Single and paired substitutions in a minibinder against a Nocardia DNA-binding protein

The starting design is a 65-residue minibinder modelled with its first helix lying across a DNA-binding protein from Nocardia, or possibly one domain of it.

Target sequence: MSTSRTGSGSHRSLDTAQPRSPRSAAGRTPLREDAFVRCRRYRTDHRLFAVVDPALGRIMLEVGAVGAVVMPAPLGAKVRELLGGPPRCPIIAHPRSDRWTFLTGPNDNSYLDMVLFADLFRVCASVALPGSRIVLPSPADEQTGYRTWVSAPEGDYRPELAEVIGATRTTATTPRQRAAY

Starting design: MDLEFFELYQRLLLKLLSLDDYDARVLPRSKGDNHYFVAEYYKDGKKISEKKFSDKDFFIFIEKK

Predicted starting complex, target first:
């Protein structure tokens, strides 16, 4: 076994091989592999049938069977308290935008209503429309703080969309302090 | 305001929440009965653009990213 030309340590001219970024060399980065693992756990453990966007390495969920309501974080804290638990509504924080996303049961467009949209707009809340995409936290997102769970999923529990909308509208009738969102 | 306006708002909001390289903020504004949003787009802690919600050019720019 003289192929121990493991004198590879003697290849100093190969030291011109400056270490490449592992990310570019592999075609996959550790962060993308972590995103695929997390995405699989969302699918198997929580029935969140997300996919990894191969271009961006983000975990994307199409609204439809899972609905979503986005609102300012201060309003979200009050709505979360009103919804109660356990089980708790899964809630994603976007700290850099000061917004929370509540994950709900199905949205089948039955809530398209100009009065509803105007009420939600007044408090900077929005219902994600079917076919739109939302981002779920990846391990990289949690490290950077781009997206984190306020309330992690508990099994496959999600409140109905109507419950979250109702809690939001109830909270919105409280005396006005929300214009600063 | 009409339904198209609210749809553009939710699409802008969701798009801005999906960006990694920028902080994205939507700031509600009220002046009397007039309600609108200003979208602010940050990079490295600095505001790089600011647009009203109904600015289709800004919306199209964000959608291309």
């Amino acid at each position: 076994m003289s192929t121990s030309r493991t004198g590879s340590g003697s290849h100093r001219s190969l030291d011109t091989a400056q270490p490449r970024s592992p990310r570019s060399a592999a075609g996959r980065t550790p962060l993308r592999e972590d995103a695929f693992v997390r995405c699989r756990r969302y699918r198997t453990d929580h029935r969140l049938f997300a996919v990894v966007d191969p271009a961006l390495g983000r975990i994307m969920l199409e609204v439809g069977a899972v609905g979503a309501v986005v609102m300012p974080a201060p309003l979200g804290a009050k709505v979360r308290e009103l919804l109660g638990g356990p089980p708790r509504c899964p809630i994603i924080a976007h700290p850099r935008s000061d917004r929370w996303t509540f994950l709900t049961g199905p949205n089948d467009n039955s809530y398209l209503d100009m009065v509803l949209f105007a009420d939600l707009f007044r408090v900077c809340a929005s219902v994600a429309l079917p076919g739109s995409r939302i981002v779920l936290p990846s391990p990289a997102d949690e490290q950077t703080g781009y997206r984190t769970w306020v309330s992690a999923p508990e099994g496959d529990y999600r409140p109905e969309l109507a419950e979250v909308i109702g809690a939001t509208r109830t909270t919105a009738t409280t005396p006005r302090q929300r214009a600063a969102y | 305001m009409d339904l198209e306006f609210f749809e553009l708002y939710q699409r802008l909001l969701l798009k801005l929440l999906s960006l990694d390289d920028y902080d994205a903020r939507v700031l509600p504004r009220s002046k009397g009965d007039n309600h609108y949003f200003v979208a602010e787009y940050y990079k490295d802690g600095k505001k790089i653009s600011e647009k009203k919600f109904s600015d289709k050019d800004f919306f199209i720019f964000i959608e291309k990213k």

The binder's Met1, Leu3, Phe5 and Phe6 cover a target helix bearing Met114, Phe117 and Phe121. Further along, its Leu13, Leu14 and Leu17 rest on target strands around Val70, His94 and Ile134, and the following loop reaches the target's Arg58, Arg96 and Arg147. All structures and substitution effects described here are computed, not measured. Each round alters the parent, the best binder design up to that point.

The first round changes aspartate 21 to leucine, at a loop position with no steady target contact. The variant outperforms the starting design in silico and becomes the parent. The Leu21 backbone hydrogen-bonds to the target's Arg96, as does that of binder Ala24, while binder Asp23 gives up its salt bridge to that arginine. The benefit may come from a resettling of the loop.

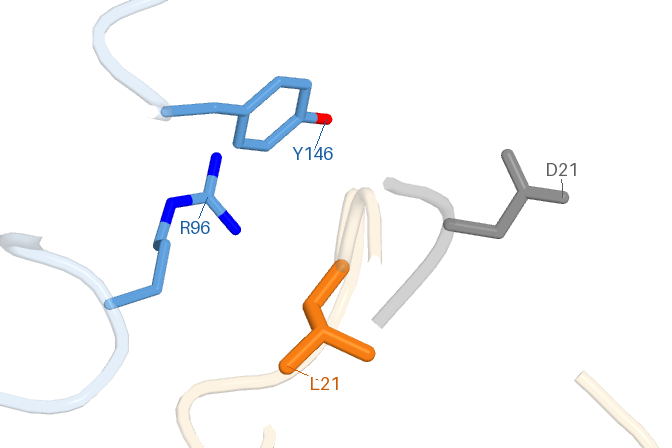
Aspartate 21 to leucine near target Arg96 and Tyr146, with the old side chain gray, the new one orange and target residues blue. In every panel, a dashed line is a polar contact in that particular model; some don't hold up in repeat predictions, and the text doesn't count them.

Round two pairs phenylalanine 5 to methionine with arginine 25 to asparagine. In the parent, helical Phe5 lies against the target's Phe121, and Arg25, on the first strand, touches target Arg96 and forms a salt bridge with Asp98. The pair is predicted to bind far worse, and no reliable binding mode emerges. Losing either the aromatic contact or the charge pair could be responsible.

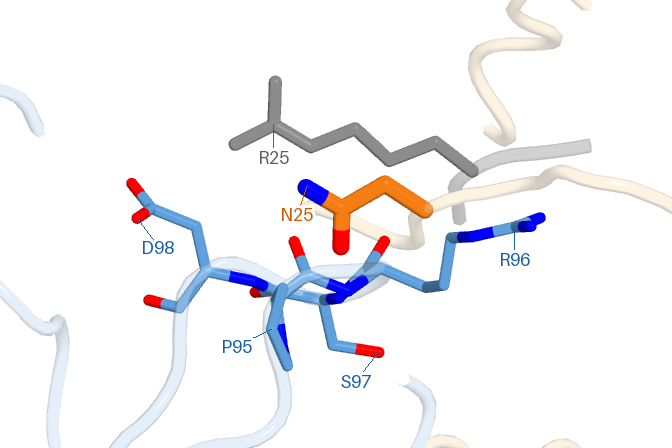
Arginine 25 to asparagine near target Arg96 and Asp98, with the variant overlaid on the parent's pose.

Round three takes serine 18 to isoleucine at the end of the first helix, where the serine's backbone hydrogen-bonds to the target's Arg58. The calculation strongly disfavors it, and the binder cannot be placed with confidence. A bulky, branched side chain may fit poorly where the helix turns into the loop.

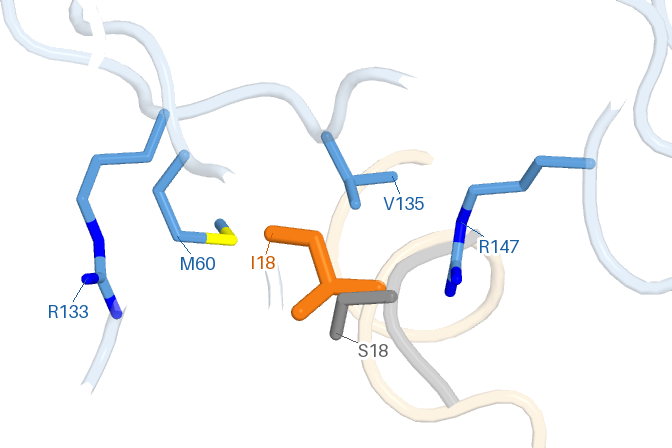
Serine 18 to isoleucine near target Met60, Arg133, Val135 and Arg147.

In round four, leucine 14 to glutamine replaces a helix residue resting on the target's Ile134. This is predicted to weaken binding. Gln14 only grazes Ile134 and nearby Val70, Ala128 and Arg133, suggesting that a polar amide is a poor match for this largely nonpolar patch.

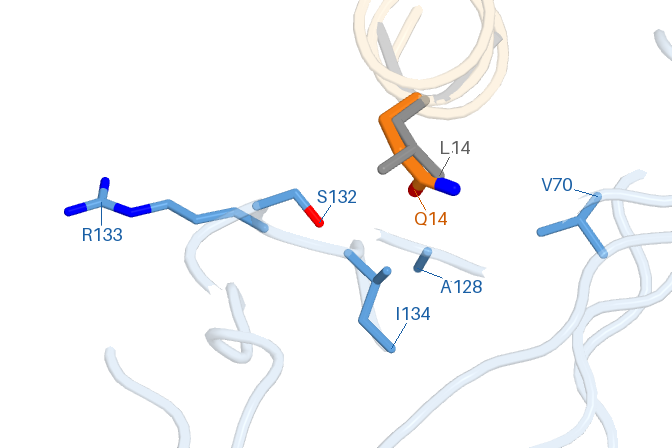
Leucine 14 to glutamine near target Val70, Ala128, Arg133 and Ile134.

Round five changes leucine 17 to aspartate. The leucine nestles among the target's Val70, His94 and Arg99, with its backbone hydrogen-bonded to Arg147. The variant underperforms by a wide margin in silico. Asp17 keeps the His94 and Arg147 contacts and hydrogen-bonds to target Ser97, but leaves Val70 and Arg99. The new bond probably cannot repay the lost packing.

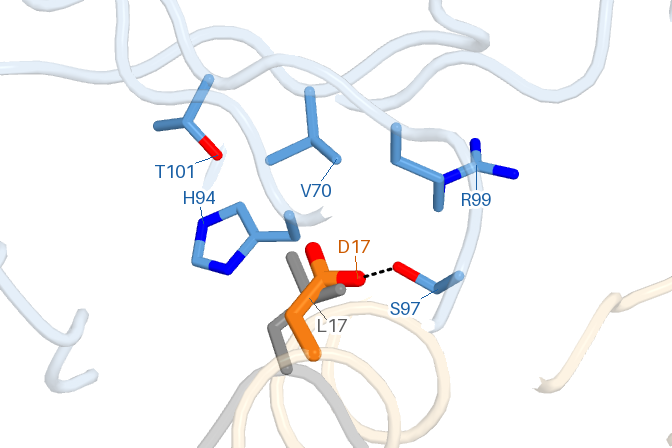
Leucine 17 to aspartate near target Val70, His94, Ser97 and Arg99.

Round six substitutes the same residue, leucine 17 to methionine. This is predicted to destabilize the complex severely, leaving no dependable pose. Since methionine is also hydrophobic, the two results together suggest that the site needs leucine's branched shape as well as its nonpolar character.

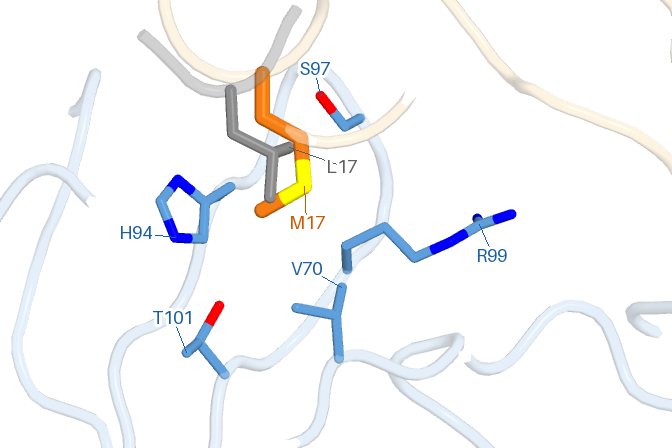
Leucine 17 to methionine near target Val70, His94, Arg99 and Thr101.

Round seven changes histidine 35 to phenylalanine on the second strand, where the histidine contacts the target's Phe121. The variant is predicted to bind far better and becomes the parent. Phe35 keeps that contact, binder Ser30 joins it, and binder Leu21 now leans on target Arg96. A wholly nonpolar ring likely suits the aromatic cluster around Phe121 better than a polar imidazole.

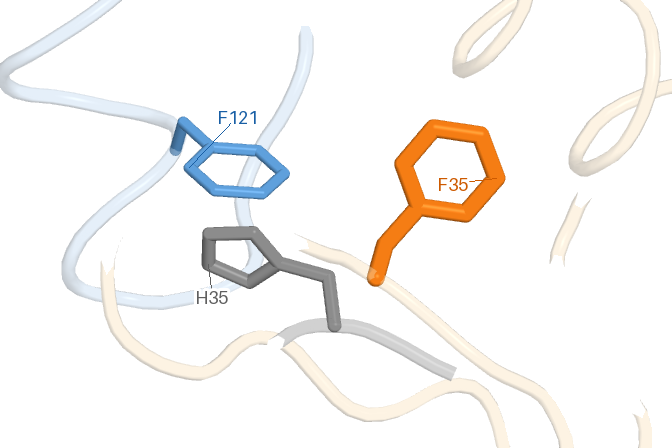
Histidine 35 to phenylalanine beside target Phe121, with the old binder overlaid on the new pose.

Round eight combines leucine 21 to phenylalanine with lysine 65 to glutamate. Leu21 meets the target's Arg96 through packing and a backbone hydrogen bond, whereas the terminal Lys65 has no steady partner. The combination is heavily disfavored by the calculation. The binder shifts, Phe21 loses Arg96 and only brushes target Tyr146, and Glu65 stays unengaged. The larger ring may displace the loop, although the charge reversal could also contribute.

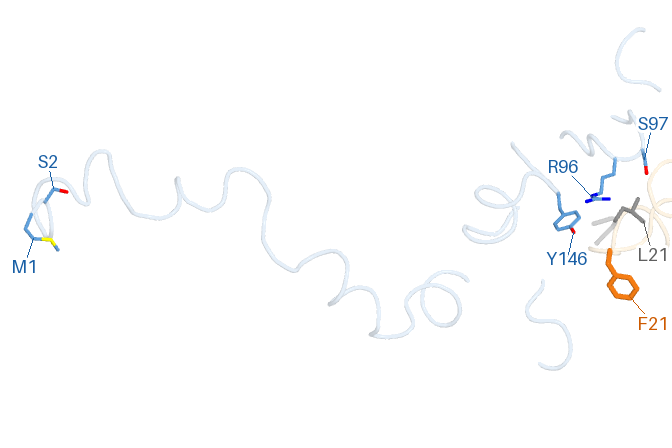
Leucine 21 to phenylalanine near target Arg96, Ser97 and Tyr146.

In round nine, leucine 13 to phenylalanine enlarges a helix residue lying on the target's Val70. The substitution is predicted to weaken binding greatly. Phe13 retains Val70 and reaches Arg99, but backbone hydrogen bonds from binder Leu17 to target His94 and binder Leu19 to target Arg147 disappear. The ring may prop the helix away from the surface.

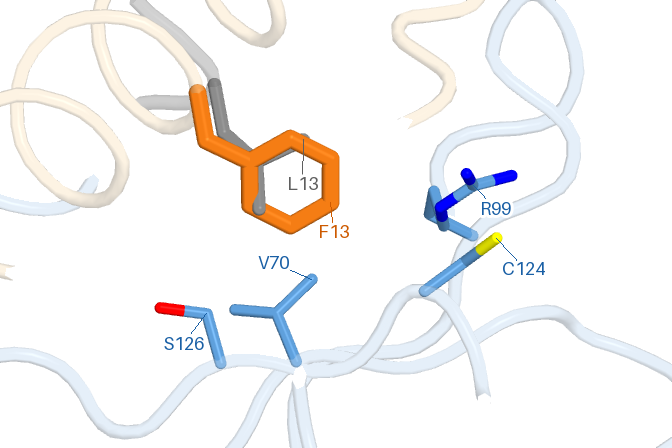
Leucine 13 to phenylalanine near target Val70, Arg99, Cys124 and Ser126.

Round ten changes serine 30 to aspartate on the first strand, where the serine touches the target's Phe121. In silico, the variant badly underperforms the parent. Asp30 finds no steady contact, and binder Met1 also leaves Phe121. A negative charge is probably costly beside this hydrophobic cluster.

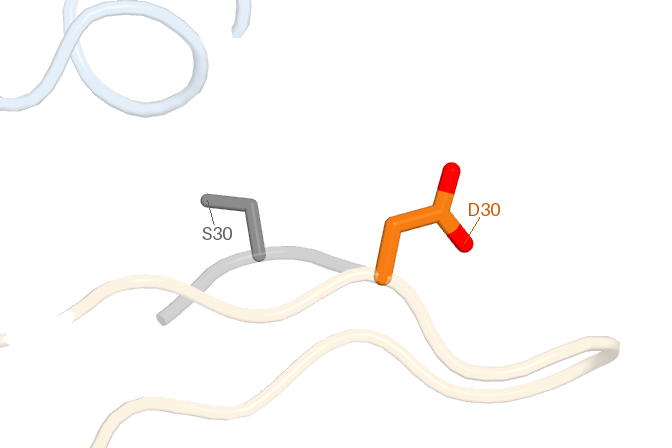
Serine 30 to aspartate, with the old binder overlaid on the new pose and no target residue near enough to draw.

Round eleven makes two loop substitutions, aspartate 20 to asparagine and tyrosine 22 to lysine. Asp20 forms salt bridges with the target's Arg58 and Arg147 and touches Tyr146, but lies near the like-charged Asp141. The Tyr22 backbone hydrogen-bonds to target Arg96. Together they are predicted to stabilize the complex, and both pass into the new parent. Asn20 hydrogen-bonds to Arg58 and Arg147 and stays against Tyr146, which Lys22 only skims. The neutral amide plausibly keeps the arginines engaged without repelling Asp141, but the two substitutions' contributions cannot be separated.

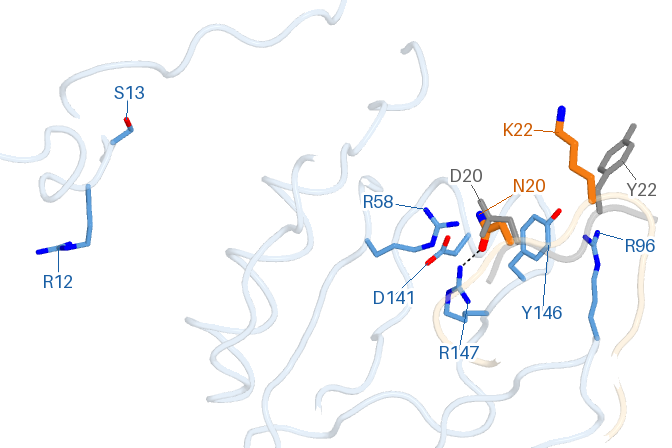
Aspartate 20 to asparagine and tyrosine 22 to lysine near target Arg58, Arg96, Asp141, Tyr146 and Arg147.

Round twelve joins leucine 16 to methionine with serine 18 to glycine. Leu16 makes only glancing contact with the target's Ser97, and the Ser18 backbone bonds to Arg58. This variant is predicted to bind far worse, and its placement is unreliable. Glycine could loosen the end of the helix, or methionine could disturb local packing.

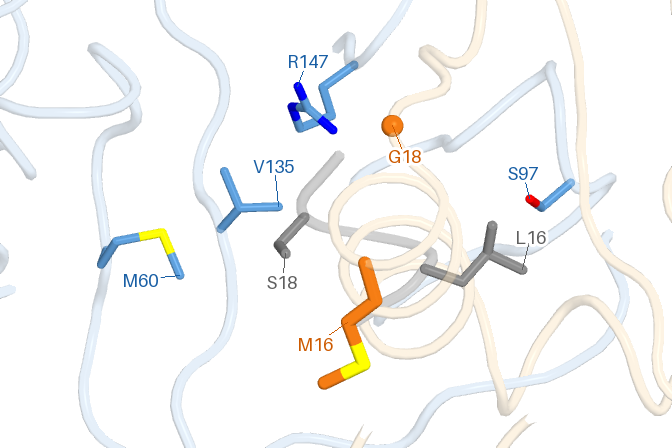
Serine 18 to glycine and leucine 16 to methionine near target Met60, Ser97, Val135 and Arg147, with the variant overlaid on the parent's pose.

Round thirteen reverses a charge on the helix, glutamate 7 to lysine, where the glutamate scarcely reaches the target's Leu129. Predicted binding is essentially unchanged, and the parent is retained. Lys7 settles against Leu129 while binder Gln10 loses its packing there, so the two effects may cancel.

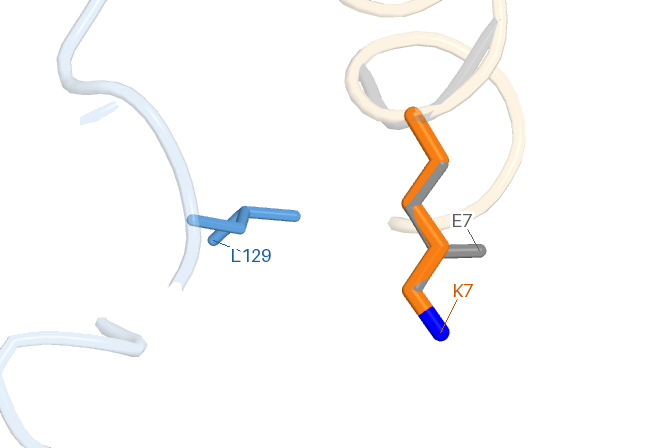
Glutamate 7 to lysine beside target Leu129.

Round fourteen changes glutamine 10 to alanine. This helix residue hydrogen-bonds to the target's Ser126 and to the backbone of Val127 and Leu129, while lying against Ala128 and Leu129. The calculation strongly disfavors the substitution and yields no trustworthy pose. Alanine cannot make these side-chain hydrogen bonds, which probably hold the helix in register.

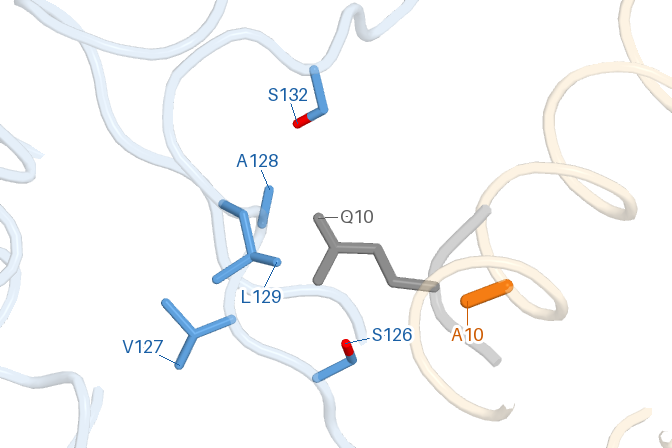
Glutamine 10 to alanine near target Ser126, Val127, Ala128 and Leu129.

Round fifteen changes leucine 16 to alanine, shortening the side chain that grazes the target's Ser97. The complex is predicted to be greatly destabilized. Ala16 has no steady contact, binder Met1 leaves target Ala118 and Phe121, and binder Asn20 loses its hydrogen bond to target Arg58. The leucine's slight target contact does not explain so large an effect, and it may instead support the binder's own fold.

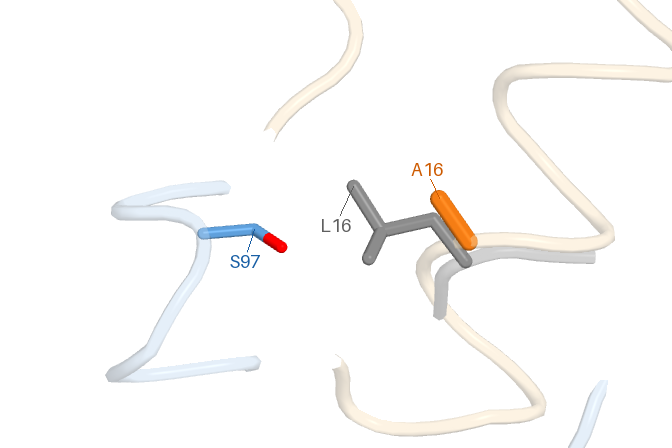
Leucine 16 to alanine near target Ser97.

The best design overall comes from round eleven and carries Asn20, Leu21, Lys22 and Phe35. It far outperforms the starting design in silico, and its interface is modelled with confidence.

Final design: MDLEFFELYQRLLLKLLSLNLKDARVLPRSKGDNFYFVAEYYKDGKKISEKKFSDKDFFIFIEKK

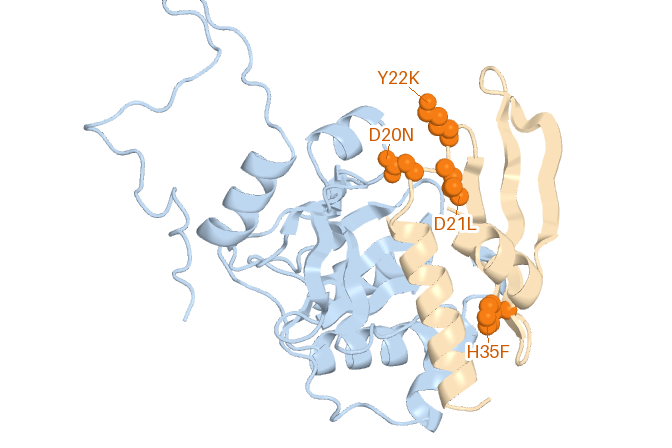
The final complex, with the target pale blue, the binder pale orange and side chains that differ from the start as orange spheres.

For this target, the predictions favor a nonpolar, aromatic cover over Phe121 and its helix, supplied by binder Met1, Leu3, Phe5, Phe6, Tyr9 and Phe35, with a small, uncharged Ser30 alongside. They favor binder Gln10 for hydrogen bonding to the target's Ser126–Leu129 segment, and leucines at binder positions 13, 14 and 17 against target Val70, Ile134 and His94. Near the target's Arg58, Arg96 and Arg147, they favor keeping binder Leu16 and Ser18, followed by a loop with Leu21 and the Asn20–Lys22 pair. Binder Arg25, which lies against target Arg96, is worth retaining, though it was changed only together with Phe5. Position 7 tolerates either charge. The predictions argue against negative charge at binder positions 17 and 30, a polar side chain at 14, added bulk at 13 or 18, methionine at 17, and trimming 10 or 16 to alanine.